Client: The target is the protein with UniProt accession Q0ATU2: MLDKKARIRTSREYRNVFEKGKRLSGRFLIIYYVENALDNNRFGFITNKKIGMAVIRNRIKRQLRAIVREYQGQVKNKHDIVLVARAGIGKSSFEGMEKDYIAIMKKAGLFARNANKID

The starting antibody Fv, numbered sequentially along each chain, is: VH: EVQLVESGGGLVQPGGSLRLSCAASGFTVSDNYMNWVRQAPGKGLEWVSIIYRRGSTDYASWAKGRFTISRDNSKNTLYLQMNSLRAEDTAVYYCAREYGSWEYYFDYWGQGTLVTVSS VL: AYDMTQSPSTLSASVGDRVTITCQASQSIDSWLAWYQQKPGKAPKLLIHAASSLESGVPSRFKGSGSGTEFTLTISSLQPDDFATYYCQQYDSYSGEAYTFGGGTKVEIK

The two are predicted to dock like this:
């Protein structure tokens, strides 16, 4: 699980990322990201009702949190990053979501050079 | 040198089953995203299935439930188990490697193996 | 899922001609497009990725261009080895279907 300090928690914090951040789309995910004034990263996760019922949405959030936790040590610091799940994500395997996350984060330039799981 | 060699194609009756093999050399199958792509006679290319590095799988919607992608890492070999075959499954089946870890396009292809589904 | 429309479906040309093949996406795919060459009885061969990045060992007469919704593959001086079918493939993660291929363009003699 992500540390409490690494979570975007309030509607205001989410709105700041959406309004001031950059946006990149992937196959299953959209990310919004902006530099923050902290020493650490914060992550937020959004699943809308078009994805499916609450059980499905909660499963997807848990899977995305696990993916983010796996790679969080490789993410450049001082960013607020919101992951928005796209409607088709429910048909993806866990590794399909993981592949998409890494592709987007690499395109965004958010991985540090010493990322061991990224070529 | 990277090489992919498909085998196991042939003539099969509708409703039958067939297992295709793809022997890889010059790289490790489990370090890569491996795919099956097919081409019906005189037609274009159609993606079939992917197996991810840690063994998760995804399928084209028409293949799910009938086809199973798998691998044997000790033999460095990719497989496609095809069940409940239909005439429209007649095609050359290629195995293909995705370029790098996260790019979604195919840098190496095998020569293909022909599957003919006919009464 | 994005539709990829290639045109023309067949193109007749002579050795030395300049040929242009077009691929059109129904929505913007940025620059995330690959081109493949397939000769009869052979597997596809990757020519270009990221719309314009030429793969190692591909002759410089091949040039990819475009972004957004319209992409071209140009062969500046057609050689005998270039008579083949050409496919585009989008790999924009936004599309939801990472492996969508165009219908192909067959480049024929004459």
């Amino acid at each position: 699980m992500l540390d409490k300090k690494a979570r975007i928690r309030t509607s205001r914090e989410y709105r700041n990322v959406f309004e001031k951040g950059k946006r990149l789309s992937g196959r299953f995910l959209i990310i919004y990201y902006v530099e923050n004034a902290l020493d650490n990263n914060r992550f937020g996760f959004i699943t809308n009702k078009k994805i499916g019922m609450a059980v499905i949405r909660n499963r997807i959030k848990r899977q995305l949190r696990a993916i983010v936790r796996e790679y969080q040590g490789q993410v450049k610091n001082k960013h607020d990053i919101v992951l928005v799940a796209r409607a088709g994500i429910g048909k993806s395997s866990f590794e399909g979501m993981e592949k998409d996350y890494i592709a987007i984060m690499k395109k965004a330039g958010l991985f540090a050079r010493n990322a061991n799981k990224i070529d | 040198e990277v090489q992919l060699v498909e085998s196991g194609g042939g003539l099969v009756q509708p409703g039958g089953s067939l297992r295709l093999s793809c022997a890889a050399s010059g790289f490790t199958v489990s370090d890569n995203y491996m795919n099956w792509v097919r081409q019906a006679p005189g037609k274009g290319l159609e993606w079939v299935s992917i197996i991810y590095r840690r063994g998760s799988t995804d399928y084209a919607s028409w293949a799910k439930g009938r086809f199973t992608i798998s691998r044997d890492n000790s033999k460095n070999t990719l497989y496609l188990q095809m069940n409940s075959l239909r005439a429209e499954d007649t095609a050359v089946y290629y195995c293909a490697r995705e370029y790098g870890s996260w790019e979604y396009y195919f840098d190496y292809w095998g020569q293909g193996t022909l599957v003919t589904v006919s009464s | 899922a994005y539709d990829m429309t290639q045109s023309p479906s067949t193109l007749s040309a002579s050795v030395g001609d300049r040929v242009t093949i077009t691929c059109q996406a129904s929505q913007s795919i940025d620059s995330w497009l690959a081109w493949y060459q397939q000769k009869p009885g052979k597997a596809p061969k990757l020519l270009i990725h990221a719309a314009s990045s030429l793969e190692s060992g591909v002759p410089s007469r091949f040039k990819g261009s475009g972004s957004g919704t319209e992409f071209t593959l140009t062969i500046s001086s057609l050689q005998p080895d270039d008579f083949a079918t050409y496919y585009c493939q989008q790999y924009d993660s936004y599309s939801g279907e990472a492996y969508t291929f165009g219908g192909g363009t067959k480049v024929e003699i004459k």

Consultant: All structures and binding effects discussed here are computed predictions, not laboratory measurements.

Client: What happens with heavy S56F and light E97S?

Consultant: The starting design has no reliable placement on the target, so neither old residue has assignable contacts. Predicted binding is unchanged and remains poor. The mutant's placement is also uncertain, and the start stays the running best.

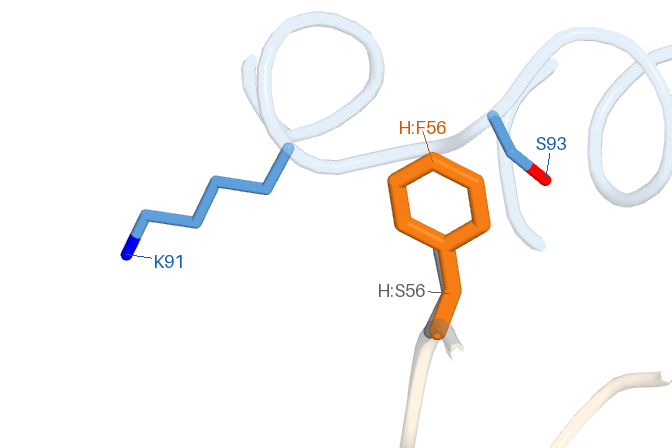
Heavy S56F near target Lys91 and Ser93, with the old binder overlaid on the new pose, the old side chain gray, the new orange and target residues blue. Here and below, any dashes link polar atoms that lie close in one sampled model; the text counts only contacts that most of the models share.

Client: And heavy Y33D with light A50K?

Consultant: Heavy Tyr33, in CDR-H1, and light Ala50, in CDR-L2, have no known partners. The pair improves predicted binding and is carried forward. The pose is still unsettled, so contacts cannot explain the gain.

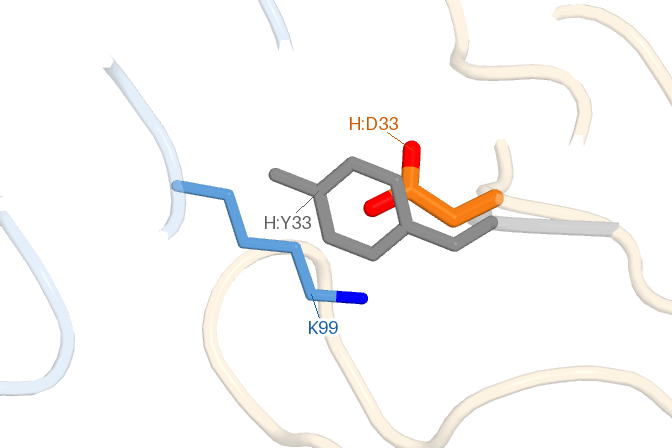
Heavy Y33D beside target Lys99.

Client: What about heavy S101E, in CDR-H3?

Consultant: What the serine touches is unknown. Predicted binding is essentially unchanged, no dependable pose emerges, and the serine stays.

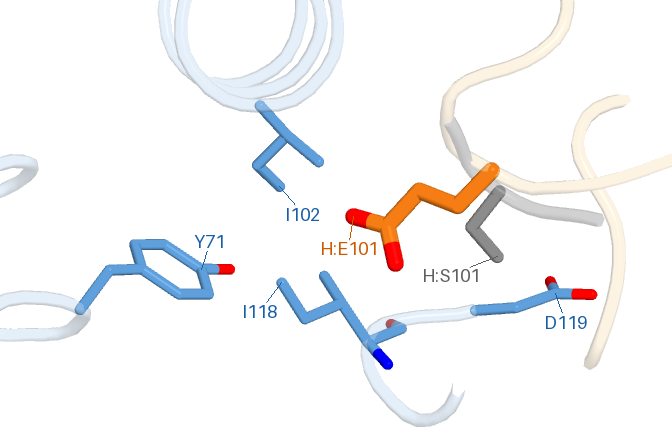
Heavy S101E with target Tyr71, Ile102, Ile118 and Asp119.

Client: How does heavy R54Y fare?

Consultant: This CDR-H2 arginine cannot be placed against the target either. Replacing it reduces predicted binding, so it remains. Its charge or reach may matter, though no trustworthy structure shows how.

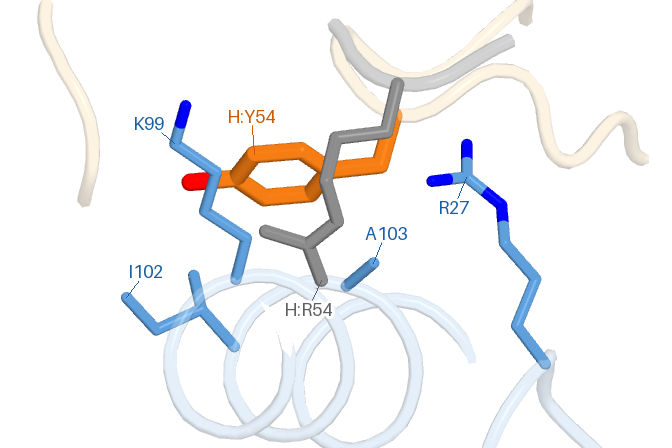
Heavy R54Y near target Arg27, Lys99, Ile102 and Ala103, with the old binder overlaid.

Client: Suppose heavy D33Y comes with heavy S101G?

Consultant: Neither old residue has defined contacts. Predicted binding is about the same, and neither mutation is kept. Heavy Tyr33 now rests against target Lys99, which heavy Gly101 grazes.

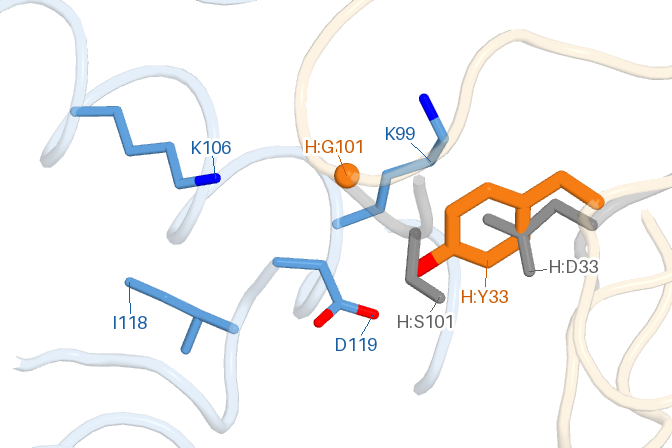
Heavy D33Y and S101G with target Lys99, Lys106, Ile118 and Asp119.

Client: What do light K50D and Y91W do?

Consultant: Light Lys50 and Tyr91, the latter in CDR-L3, lack reliable contacts in the running best. Predicted binding is greatly improved, and both mutations are kept. Light Asp50 forms a salt bridge with target Lys107, while light Trp91 lies against target Gly26 and Arg27. Plausibly, attraction replaces repulsion between lysines and the larger ring covers the target loop better, but their contributions are not separated.

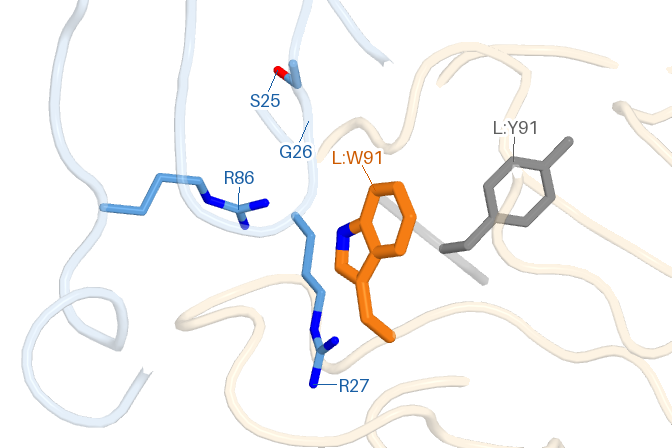
Light Y91W near target Ser25, Gly26, Arg27 and Arg86, with the old binder overlaid.

Client: What follows from heavy D58E?

Consultant: Heavy Asp58, in CDR-H2, sits against target Ser93, hydrogen bonding to its side chain and backbone. This step leaves predicted binding roughly unchanged and is not adopted. The longer glutamate instead makes a salt bridge with target Arg27 and a hydrogen bond to target Ser92, perhaps an even trade.

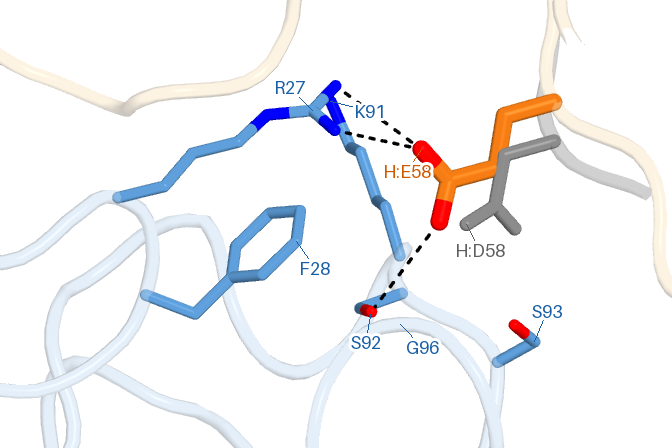
Heavy D58E with target Arg27, Ser92 and Ser93.

Client: How about heavy D33Y with light S93D and S95T?

Consultant: Heavy Asp33 has a salt bridge to target Lys99. The backbones of light Ser93 and Ser95, in CDR-L3, hydrogen bond to target Arg86 and Gly88, respectively. Predicted binding barely moves, so the running best stands. In a shifted pose, heavy Tyr33 touches target Lys99, light Asp93 pairs with target Arg86, and light Thr95 meets target Lys91. New salt bridges may only offset lost contacts.

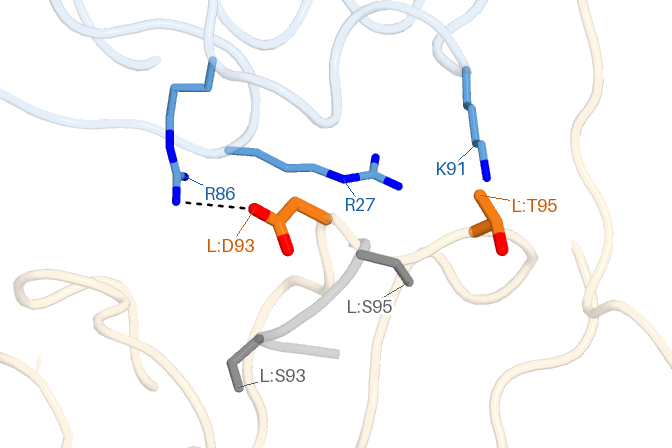
Light S95T and S93D near target Arg27, Arg86 and Lys91, with the old binder overlaid.

Client: And heavy D31S, D33Y and D58E together?

Consultant: Heavy Asp31, in CDR-H1, has no consistent partner, while heavy Asp33 and Asp58 hold target Lys99 and Ser93. Predicted binding is effectively unchanged, and nothing carries forward. Heavy Ser31 stays unengaged, heavy Tyr33 contacts target Lys99 without a charge, and heavy Glu58 reaches target Arg27. One salt bridge seems to stand in for another.

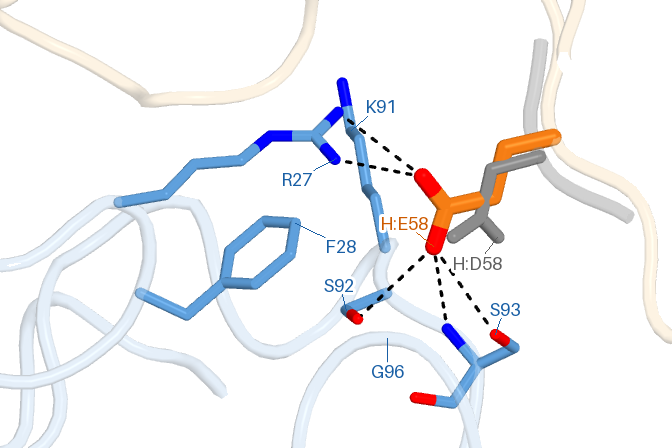
Heavy D58E among target Arg27, Phe28, Ser92 and Ser93.

Client: What comes of heavy D33W with light D50K and W91Y?

Consultant: Heavy Asp33 pairs with target Lys99, light Asp50 with target Lys107, and light Trp91 covers target Gly26 and Arg27. Predicted binding is sharply reduced, so all three mutations are dropped. Heavy Trp33 still touches target Lys99, but light Lys50 has no lasting contact, and light Tyr91 trades the loop for a backbone hydrogen bond to target Lys107. Undoing the earlier light pair is the likely cause, though heavy Trp33 may contribute.

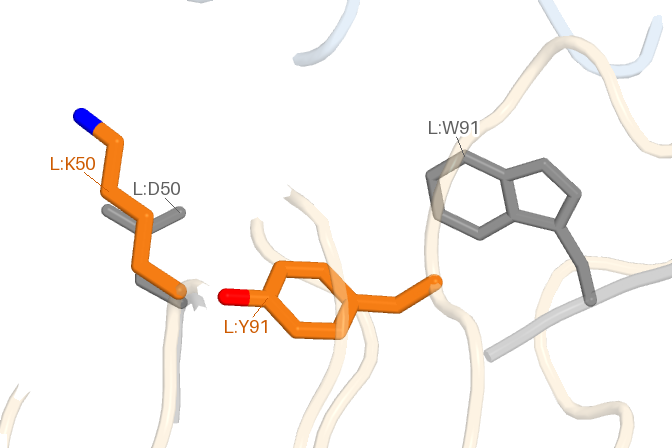
Light W91Y and D50K, with the old binder overlaid on the new pose.

Client: What does heavy E103W do?

Consultant: Heavy Glu103, in CDR-H3, only brushes target Lys99. Predicted binding is reduced, and the glutamate stays. The tryptophan finds no stable partner, and heavy Asp58 loses its hydrogen bonds to target Ser93, suggesting that the bulk disturbs this version of the interface.

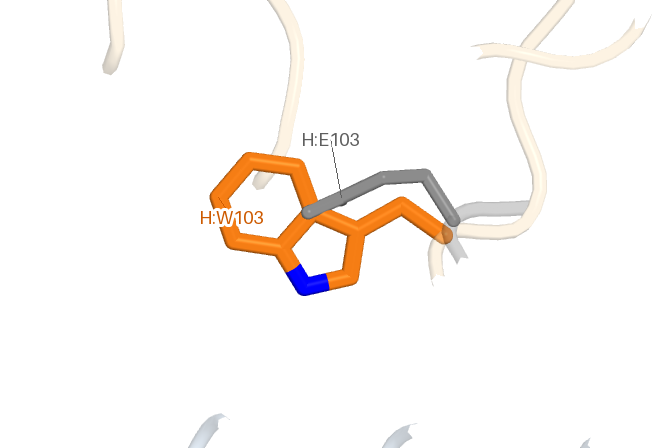
Heavy E103W in close-up.

Client: What if heavy D33Y, D58E and E103W join light Y94F?

Consultant: The three heavy acids contact target Lys99 and Ser93 as before, and light Tyr94, in CDR-L3, skims target Arg86 and Ala87. With this set, predicted binding is improved, giving a new running best. The pose shifts: heavy Tyr33 and Trp103 both press against target Lys99, the tryptophan also meets target Ile102, and heavy Glu58 pairs with target Arg27. Light Phe94 lightly touches target Ala87 and Gly88.

Aromatic rings suit lysine's hydrocarbon stem and the nearby isoleucine. Since no earlier step with these heavy mutations helps, they may depend on each other or on light Phe94, which is never tried alone.

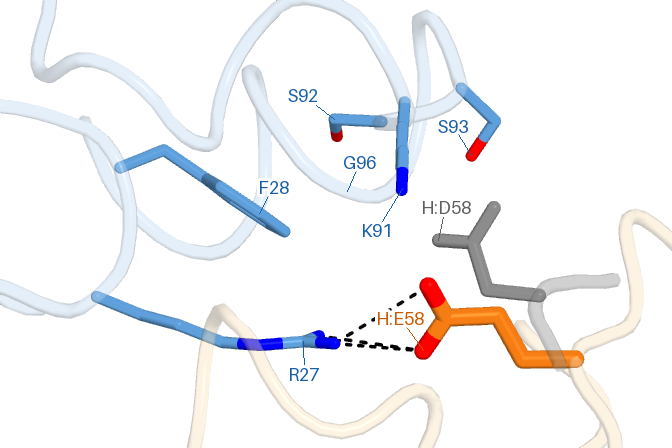
Heavy D58E alongside target Arg27, Ser92 and Ser93.

Client: How do heavy S61D, Y99G, G100S and W102E fare with light S93E?

Consultant: Heavy Ser61, in the framework, and heavy Tyr99 and Gly100, in CDR-H3, have no persistent contacts. Heavy Trp102 leans on target Lys107, and light Ser93 on target Arg27 and Phe28. Predicted binding is slightly improved, and all five are kept.

Light Glu93 makes a salt bridge with target Arg86 and hydrogen bonds to the backbone of target Ala87 and Gly88. Of the new heavy residues, only Ser100 reaches the target, faintly, at its Asp119. Light Glu93 is thus a plausible contributor, but its effect is not isolated.

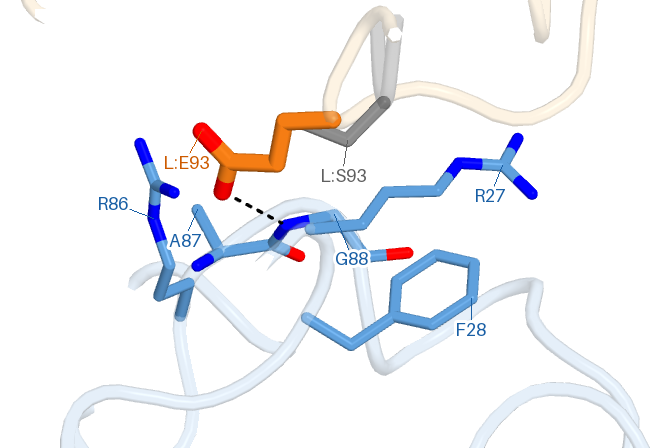
Light S93E with target Arg27, Phe28, Arg86, Ala87 and Gly88.

Client: And light S31Q?

Consultant: This CDR-L1 serine hydrogen bonds to target Lys107. Predicted binding shows little change, so the serine is retained. Glutamine loses that bond, which is either minor or balanced by new heavy-chain hydrogen bonds to target Asn116 and Lys106.

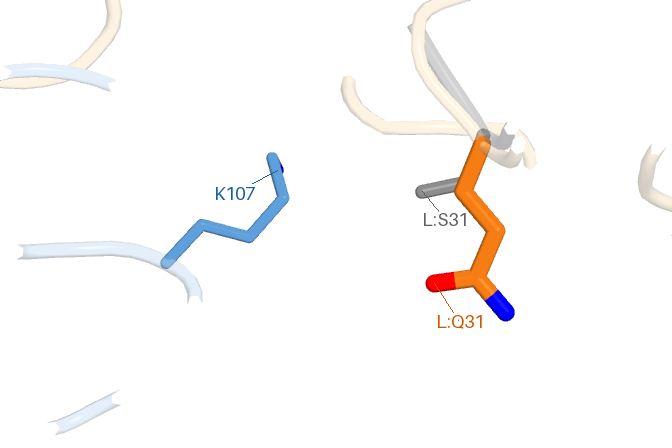
Light S31Q beside target Lys107.

Client: Which design is best overall?

Consultant: The running best, whose predicted binding is greatly improved over the start, with a confidently modelled interface: VH: EVQLVESGGGLVQPGGSLRLSCAASGFTVSDNYMNWVRQAPGKGLEWVSIIYRRGSTEYADWAKGRFTISRDNSKNTLYLQMNSLRAEDTAVYYCAREGSSEWYYFDYWGQGTLVTVSS VL: AYDMTQSPSTLSASVGDRVTITCQASQSIDSWLAWYQQKPGKAPKLLIHDASSLESGVPSRFKGSGSGTEFTLTISSLQPDDFATYYCQQWDEFSGEAYTFGGGTKVEIK

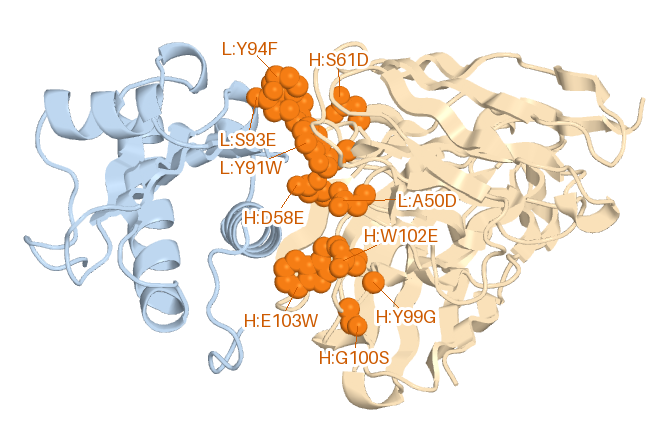
The final complex, with the target pale blue, the binder pale orange and side chains differing from the start as orange spheres.

Client: What does this target want from a binder?

Consultant: The predictions favor acids facing its basic residues: light Asp50 at target Lys107, light Glu93 at target Arg86, heavy Glu58 at target Arg27 and heavy Glu98 at target Lys99. They also favor aromatic cover, with heavy Tyr33, Tyr52, Trp103 and Tyr104 around target Lys99, light Trp32 farther along that helix, and light Trp91 on the target's Gly26–Arg27 loop. The acidic patch at target Glu95 and Glu98 suits heavy Arg54 and neighboring hydrogen bond donors.

They argue against tyrosine at heavy 54, returning to lysine and tyrosine at light 50 and 91, and adding heavy Trp103 on its own. An extra salt bridge may bring no predicted gain when other contacts are given up for it.